The target is an AcrR family transcriptional regulator from Gammaproteobacteria.

Target sequence: MANPAHQSSSSLQTLSQRASREERREQLIKVAAHIVEFEGIDALKHARIAELAGCGRPLVYSYFPKKSDLYFAISESFYRRLEERFTCEEQYQAIRDFLAGDSNRSTQLESLIWDVIDEYGCAGLILRTVPELNEDFQAYHQELVSRYEFRWQRYFLELGADELAARLLLDNCTAITKNFALAYRRGELDRVTSLKRTLAALGALVQNDMQFIQKSLSKKSAL

Starting minibinder sequence: MKRKMTEDDKWQLRAMLLQKKAFQRKLKEVKKSKLKYREKRAKDIEEMIEEVSKEIIEFKALFV

Co-folded model of the target and the binder:
């Protein structure tokens, strides 16, 4: 039987304070994500977060000094939650299986994405698809998402896309996913329908673009 | 078991090599930039390079 009295009170205070601060940070991120999804990006302001969270503005500024820190935190939180549910290898295999005619893994993966959307909403997808928010966000956005998106990019490069074609494909796949996820969140589609429609639309887009990519490779070989 | 590399395997390897080069270019850009958190971002990119490098070695080991 271990005796907890051997832990110093200073040690316990430090651990409790860190846990409380991280919990508070995550709560503020969820409030911020809610504002983006339901009130719009322009409504995302420190004062609005403080109002909905029931805290003072100085507390919100202490976690997020600039608006770009809010955008970064929302996006990073969303992609971290996806990574907690599946690995890059699982993603890569699901995509490969899907195009070979086996949708089992891609259906399971999409359901995991919808689980993240159920709990955390669509704000991460919204922020990924807005062309320009502000200079501060643009300065960090490419670095923020590269860790989480390169597996999709890799697959498109594998199909023979150049870097621009792979980026456009990824942007369009993300926009499709966002639109169906928002329709789901608004009650316009049920979960099963939104998942099926998303997967079908992604498949159709990739299949269509693959025709042009394969055609380009054939022309290069003939030369 | 080791097997012969197909055309699809060659495209997979090519994609990994392209990604590694892209990360290496990005690392140089981040290190020269005035970006906030550039040291943290550089560390993240270095981890991605290490991960892709390991994947390339493991993938190549599947083939004769």
């Amino acid at each position: 039987m271990a005796n907890p009295a051997h832990q110093s009170s200073s040690s316990l205070q430090t651990l409790s304070q860190r846990a409380s601060r991280e919990e508070r940070r995550e709560q503020l991120i969820k409030v911020a994500a809610h504002i983006v999804e339901f009130e719009g990006i322009d409504a995302l302001k420190h004062a609005r977060i403080a109002e909905l969270a029931g805290c003072g503005r100085p507390l919100v500024y202490s976690y997020f000094p600039k608006k770009s820190d809010l955008y970064f935190a929302i996006s990073e939180s969303f992609y971290r939650r996806l990574e907690e549910r599946f690995t890059c290898e699982e993603q890569y295999q699901a995509i490969r299986d899907f195009l070979a005619g086996d949708s089992n893994r891609s259906t399971q993966l999409e359901s995991l994405i919808w689980d993240v959307i159920d709990e955390y909403g669509c704000a991460g997808l919204i922020l990924r698809t807005v062309p320009e928010l502000n200079e501060d966000f643009q300065a960090y956005h490419q670095e923020l998402v590269s860790r989480y998106e390169f597996r999709w990019q890799r697959y498109f490069l594998e199909l023979g896309a150049d870097e621009l074609a792979a980026r456009l494909l990824l942007d369009n796949c993300t926009a499709i996913t966002k639109n169906f996820a928002l329709a789901y969140r608004r009650g316009e589609l049920d979960r099963v329908t939104s998942l099926k429609r998303t997967l079908a639309a992604l498949g159709a887009l990739v299949q269509n673009d693959m025709q042009f990519i394969q055609k380009s490779l054939s022309k290069k070989s003939a030369l | 078991m080791k097997r012969k590399m197909t055309e699809d395997d060659k495209w997979q390897l090519r994609a990994m090599l392209l990604q590694k080069k892209a990360f290496q270019r990005k690392l140089k850009e981040v290190k020269k930039s005035k970006l906030k958190y550039r040291e943290k971002r550089a560390k993240d990119i270095e981890e991605m390079i290490e991960e892709v490098s390991k994947e390339i070695i493991e993938f190549k080991a599947l083939f004769v």

Every structure here is computed, and every binding outcome is a prediction drawn from a modelled interface rather than a measurement.

The first variant puts glutamate in place of the binder's Gln19 and tryptophan in place of its Lys36, and is a poorer predicted binder than the starting design. Originally, Gln19 in helix 1 hydrogen-bonds to target Arg154 and the backbone of Phe150, while Lys36 in the binder's loop forms a salt bridge with target Asp69. The variant cannot be placed reliably on the target. Losing either the amide donor or the positive charge could be responsible, and the starting design remains the template for further mutations.

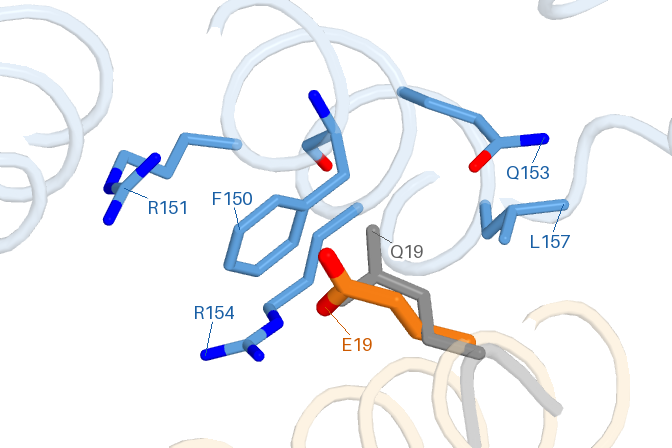
Glutamate (orange) in place of binder Gln19 (gray), with target residues including Phe150, Gln153 and Arg154 in blue. In every panel, a dashed line is a polar contact in that particular model; a bond that most other predictions lack is treated as absent in the text.

Histidine in place of Phe23 is predicted to diminish binding. In the template, this helix 1 phenylalanine rests against target Phe150. The model finds no dependable arrangement for the variant, but the more polar histidine ring plausibly makes a poorer partner for that hydrophobic side chain.

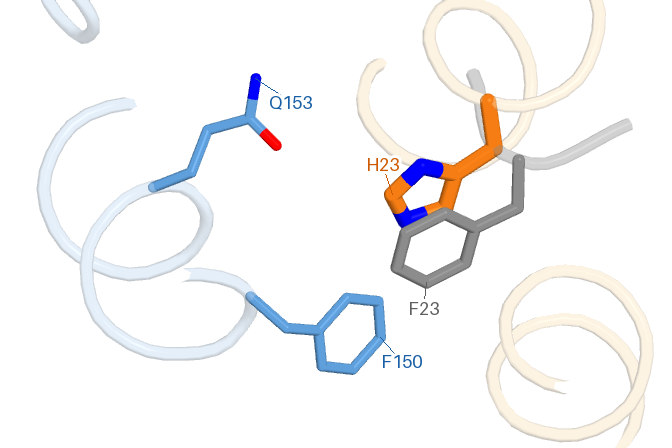
Histidine in place of binder Phe23, beside target Phe150 and Gln153.

With lysine in place of Glu55, computed binding goes down. Glu55, on helix 2 of the binder, forms a salt bridge with target Arg154. The lysine's own contacts are uncertain, though reversing the charge would be expected to turn that attraction into repulsion.

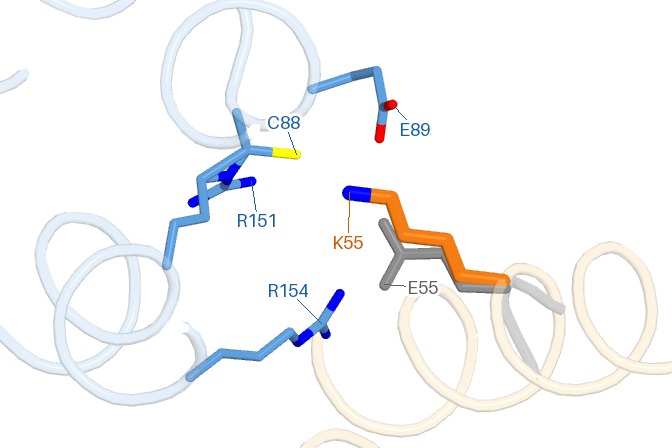
Lysine in place of binder Glu55, overlaid on the template near target Arg151 and Arg154.

The next variant combines histidine in place of Gln19 with histidine in place of Leu35, and the predicted effect is negative. The template's Leu35 lies in the loop, against target Ala139 and Tyr140. Histidine may cover that patch less well, or may fail to reproduce the hydrogen bonds of binder Gln19. With two mutations and no trustworthy complex, the causes cannot be separated.

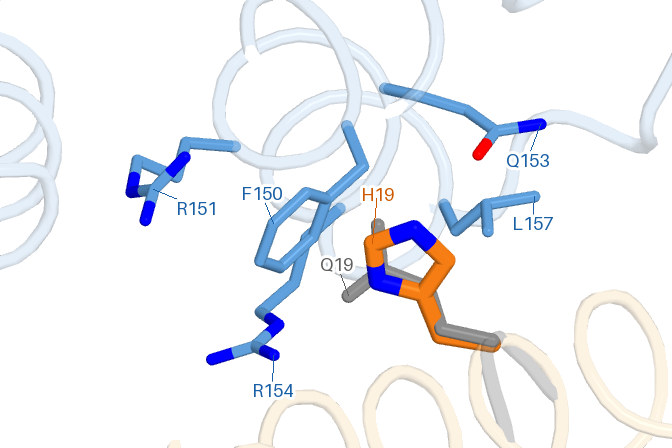
Histidine in place of binder Gln19, overlaid on the template near target Phe150, Gln153 and Arg154.

Serine in place of Ala15 gives a poorer predicted binder. The alanine's methyl group projects from helix 1 onto target Leu157 and Glu158. Where serine would sit is unresolved, but its hydroxyl may have to shed water without gaining a hydrogen bond in return.

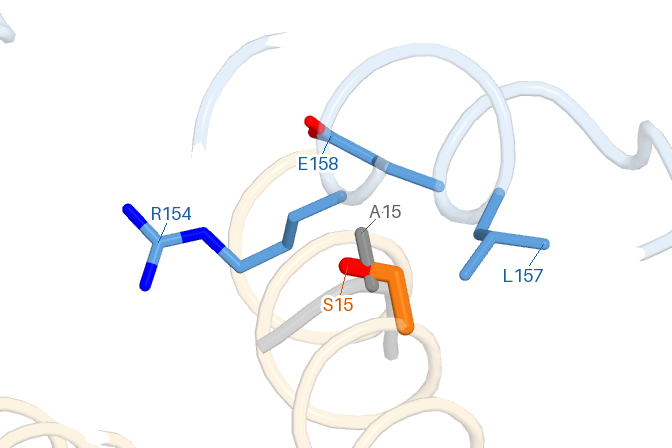
Serine in place of binder Ala15, with target Arg154, Leu157 and Glu158.

When the binder carries glutamate in place of Arg25 and aspartate in place of Glu51, the modelled interface deteriorates. Both original residues form salt bridges, Arg25 from helix 1 to target Glu163 and Glu51 from helix 2 to target Arg151. No clear binding geometry emerges. The first mutation would bring like charges together, while the second keeps its charge on a side chain that may be too short.

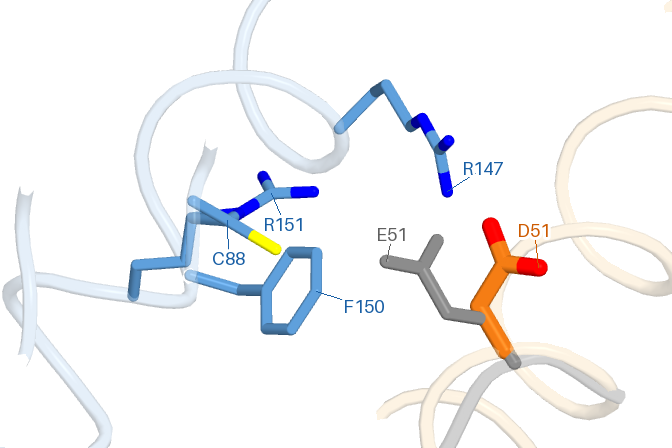
Aspartate in place of binder Glu51, overlaid on the template near target Arg147 and Arg151.

Leucine in place of Ala15 is predicted to diminish binding. Although leucine is chemically suited to target Leu157, the variant has no well-defined position on the target. Taken with the serine result, this suggests a close fit that calls for a side chain both small and nonpolar.

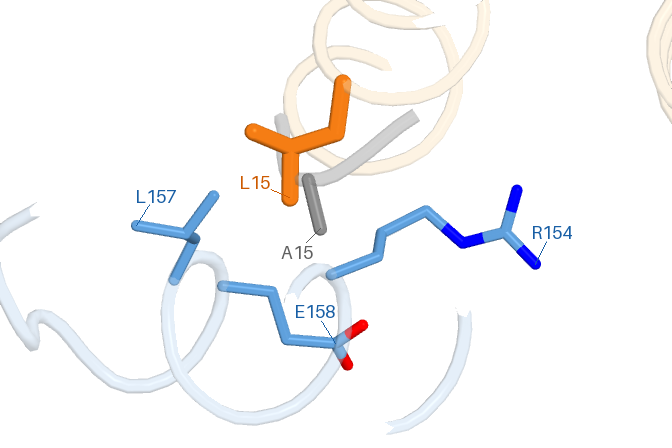
Leucine in place of binder Ala15, with target Arg154, Leu157 and Glu158.

For tryptophan in place of Gln12, the predicted effect is negative. Gln12 lies early in the binder's first helix, touching target Glu158. A bulky, rigid indole may fit there less easily than a flexible polar chain, although the variant's structure is too uncertain to show a clash.

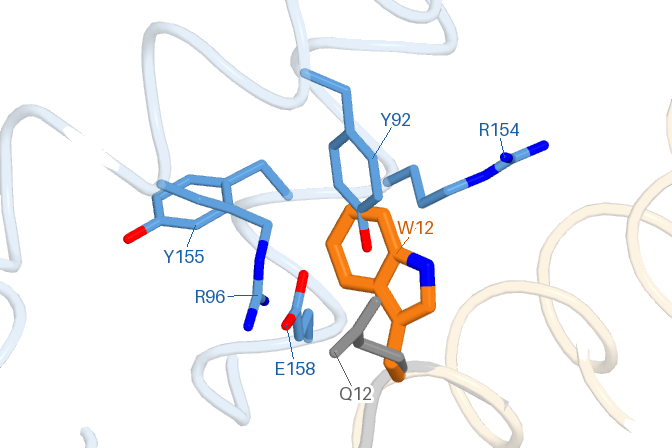
Tryptophan in place of binder Gln12, overlaid on the template near target Tyr92, Arg96 and Glu158.

Isoleucine in place of Asp44 is predicted to boost binding greatly. The aspartate, on helix 2, has no lasting contact with the target, whereas isoleucine nestles against target Tyr140, Glu143 and Arg147. Glutamate and arginine carry their charges on hydrocarbon stems, which together with a tyrosine ring can offer a nonpolar surface. Covering it probably helps, as may removing a negative charge near target Glu143.

Elsewhere, binder Lys26 gains a salt bridge to target Glu143, and target Asp136 picks up a backbone hydrogen bond with binder Lys36 and contact with binder Tyr37. Packing is lost between binder Gln19 and target Phe150, and between binder Leu35 and target Ala139. This variant becomes the template.

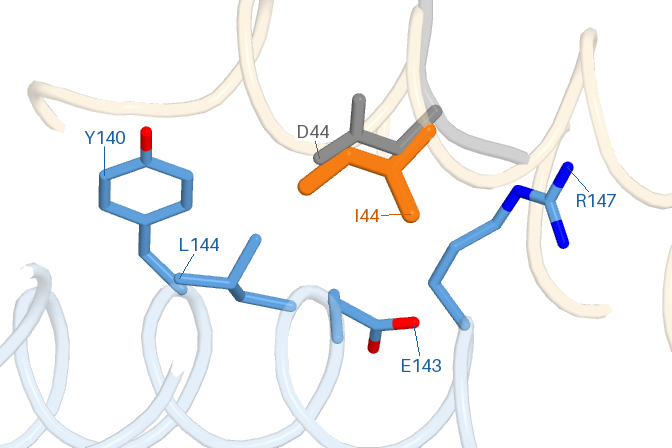
Isoleucine in place of binder Asp44, with the earlier binder overlaid, near target Tyr140, Glu143 and Arg147.

With valine in place of Ala15 and tyrosine in place of Ile44, computed binding goes down sharply. The binder no longer settles into a reliable position. Valine is larger than alanine and less favorable in a helix, and may crowd target Leu157 and Glu158. Tyrosine may equally be too big for the space beside target Tyr140 and Arg147.

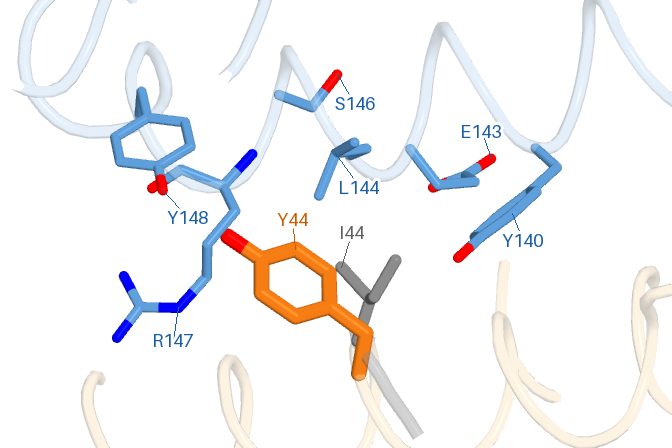
Tyrosine in place of binder Ile44, overlaid on the template near target Tyr140, Glu143 and Arg147.

Tyrosine in place of Gln19 makes a much poorer predicted binder. In the current template, the glutamine hydrogen-bonds to target Gln153, Arg154 and the backbone of Phe150. Tyrosine's contacts cannot be assigned, but a hydroxyl at the end of a large ring is unlikely to replace a compact amide that donates and accepts through separate atoms.

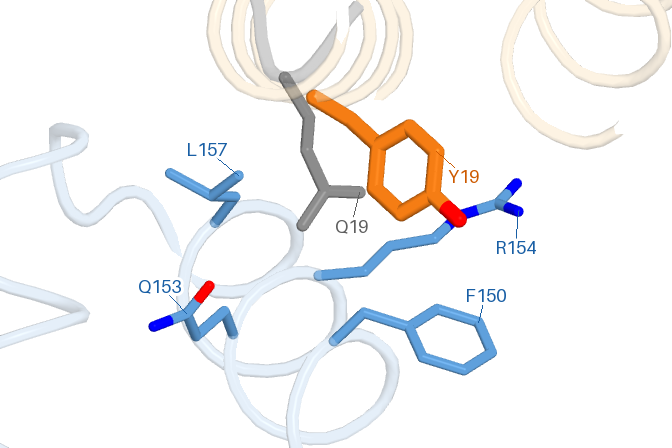
Tyrosine in place of binder Gln19, with target Phe150, Gln153, Arg154 and Leu157.

Pairing tryptophan in place of Gln19 with lysine in place of Ala22 has a strongly negative predicted effect. Ala22, on helix 1, only grazes target Glu163. Lysine could in principle pair with that acid, but there is no credible complex in which to check. Loss of the glutamine's hydrogen bonds would fit the tyrosine result, though the lysine may also contribute.

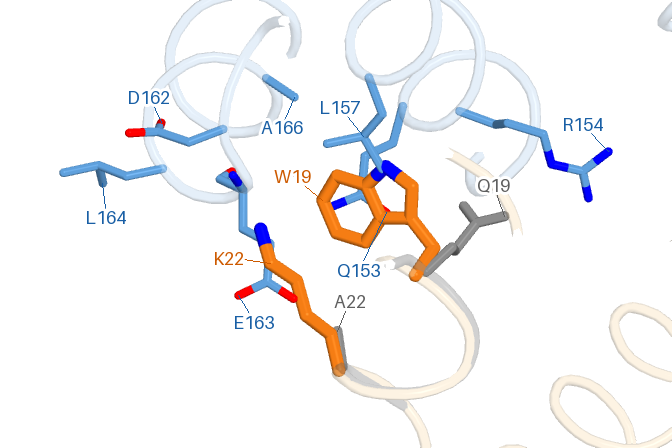
Tryptophan in place of binder Gln19 and lysine in place of Ala22, overlaid on the template near target Gln153, Arg154 and Glu163.

With arginine in place of Trp11 and glutamate in place of Met16, the modelled interface deteriorates severely. On the template's first helix, Trp11 touches target Gly160 and Leu217, and Met16 lies against target Arg154. Both mutations exchange nonpolar surface for charge, which may cost packing, but the variant's placement is too doubtful to show which matters.

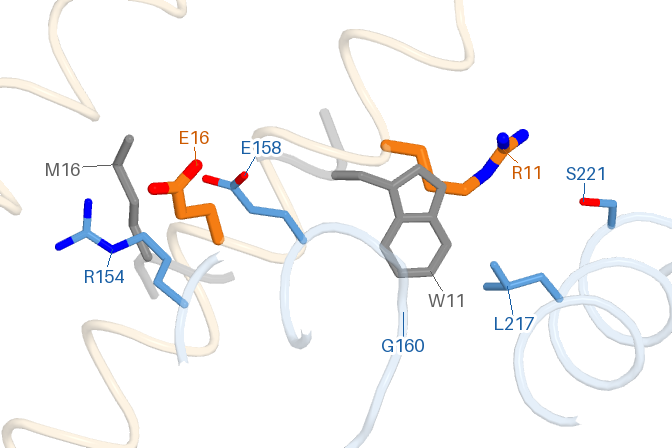
Arginine in place of binder Trp11 and glutamate in place of Met16, overlaid on the template near target Arg154, Gly160 and Leu217.

A variant with lysine in place of Trp11 and leucine in place of Phe23 is a better predicted binder. Lys11 gives up the tryptophan's contacts and only brushes target Glu158. Leu23 keeps the contact with target Phe150, and binder Gln19 packs against that ring once more. Neither mutation can be credited alone, but the design evidently does not need an aromatic ring at either position. This also hints that losing tryptophan was not the whole problem in the preceding variant. Both mutations enter the template.

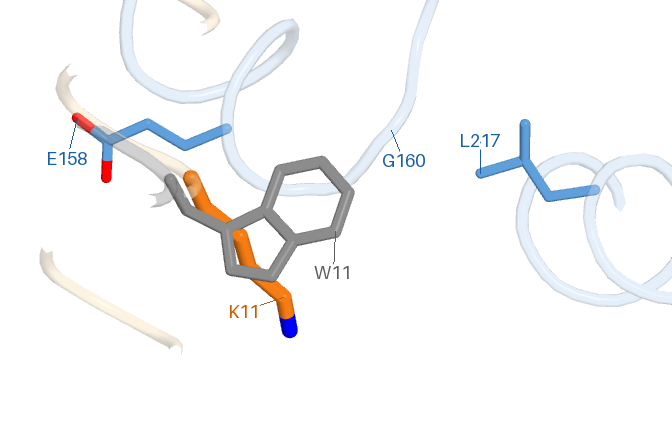
Lysine in place of binder Trp11, with target Glu158, Gly160 and Leu217.

Tyrosine in place of Ala15, together with aspartate in place of Gln19, is predicted to diminish binding greatly. In the template, both original residues touch target Leu157, and the glutamine retains its hydrogen bonds. The variant yields no convincing complex. Tyrosine probably overfills the alanine's space, while aspartate is shorter than glutamine and lacks its donor group.

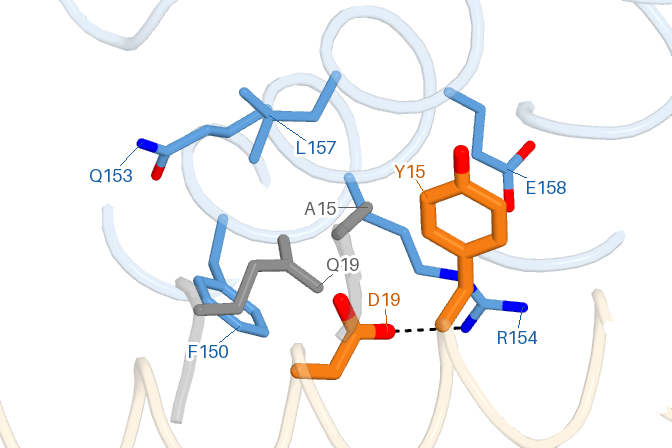
Aspartate in place of binder Gln19 and tyrosine in place of Ala15, near target Phe150, Arg154, Leu157 and Glu158.

With alanine in place of Gln19, computed binding goes down steeply. Alanine scarcely reaches target Arg154, so the hydrogen bonds to target Phe150, Gln153 and Arg154 disappear, along with the glutamine's packing. Binder Glu51 gains a salt bridge to target Arg147, while binder Lys36 loses its bridge to target Asp69. Since alanine is too small to crowd the site, the result suggests that the glutamine's own interactions matter.

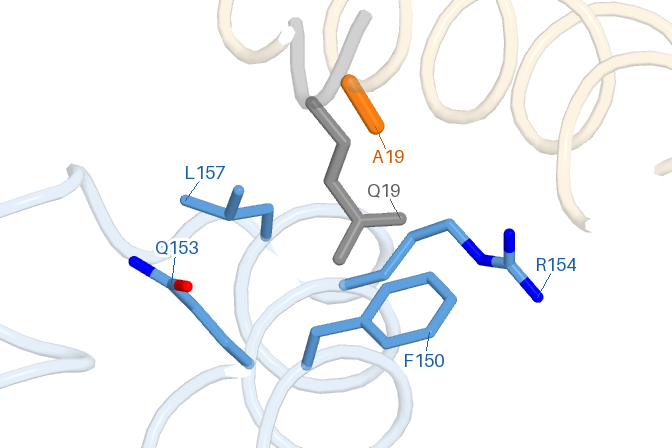
Alanine in place of binder Gln19, with target Phe150, Gln153, Arg154 and Leu157.

Given isoleucine in place of Ala22 and phenylalanine in place of Tyr37, the modelled interface improves. Ile22 lies against target Glu163, which alanine hardly reaches. In the loop, Phe37 gives up the tyrosine's hydrogen bonds to target Ser68 and Asp69, keeps its contacts with target Asp136 and Tyr140, and adds one with target Phe72. Binder Leu18 now meets target Leu157, although binder Lys26 and Lys36 lose their salt bridges. The added packing seems to outweigh the lost polar contacts, but each mutation's share is unknown. Both are carried into the template.

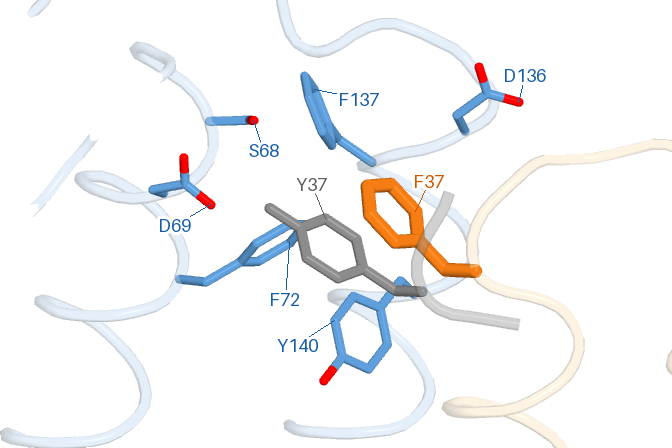
Phenylalanine in place of binder Tyr37, near target Ser68, Asp69, Phe72, Asp136 and Tyr140.

Arginine in place of Ile44 gives a far poorer predicted binder. Arginine forms a salt bridge with target Glu143 but loses the isoleucine's packing against target Tyr140, Glu143 and Arg147. The binder shifts, and its Lys36 and Phe37 leave target Asp136, while Phe37 meets target Glu135 and binder Met48 meets target Ser146. A new charge pair apparently cannot make up for a well-fitted nonpolar side chain, and the mutation is not kept.

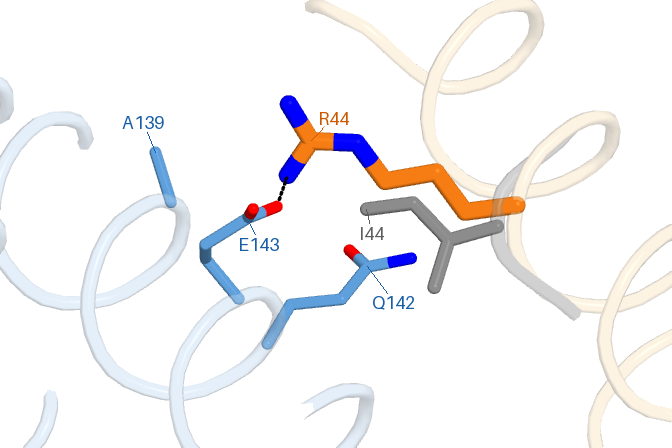
Arginine in place of binder Ile44, with the earlier binder overlaid, near target Ala139, Gln142 and Glu143.

The best design overall carries Lys11, Ile22, Leu23, Phe37 and Ile44, and is a far better predicted binder than the starting design, with a confidently modelled interface.

Its sequence is: MKRKMTEDDKKQLRAMLLQKKILQRKLKEVKKSKLKFREKRAKIIEEMIEEVSKEIIEFKALFV

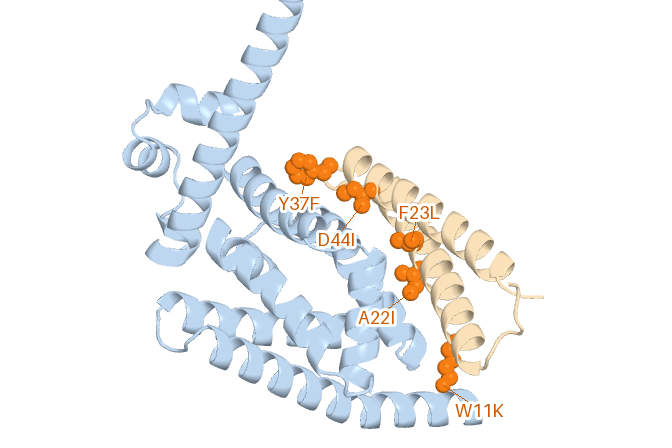
The whole final complex, with the target in pale blue, the binder in pale orange and the side chains that differ from the start as orange spheres.

Against this target, the predictions most clearly favor two binder residues. Position 44 wants a medium-sized aliphatic side chain such as isoleucine, lying against target Tyr140, Glu143 and Arg147. Position 19 wants glutamine, whose amide reaches target Gln153, Arg154 and the Phe150 backbone. Nearby, alanine is preferred at position 15, facing target Leu157 and Glu158, and a hydrophobic residue at position 23 joins binder Met48 and Val52 around target Phe150. Isoleucine at 22 and phenylalanine at 37 are favored as a pair, packing against target Glu163 and Phe72 respectively. Complementary charges border these contacts, with binder Arg25 facing target Glu163, binder Glu47 facing target Arg147, and binder Glu55 facing target Arg151 and Arg154.

The predictions argue against replacing Gln19, enlarging Ala15 or making it polar, placing tryptophan at 12 or histidine at 23, reversing the charge at 55, and putting a charged residue at 44, even one that can form a salt bridge.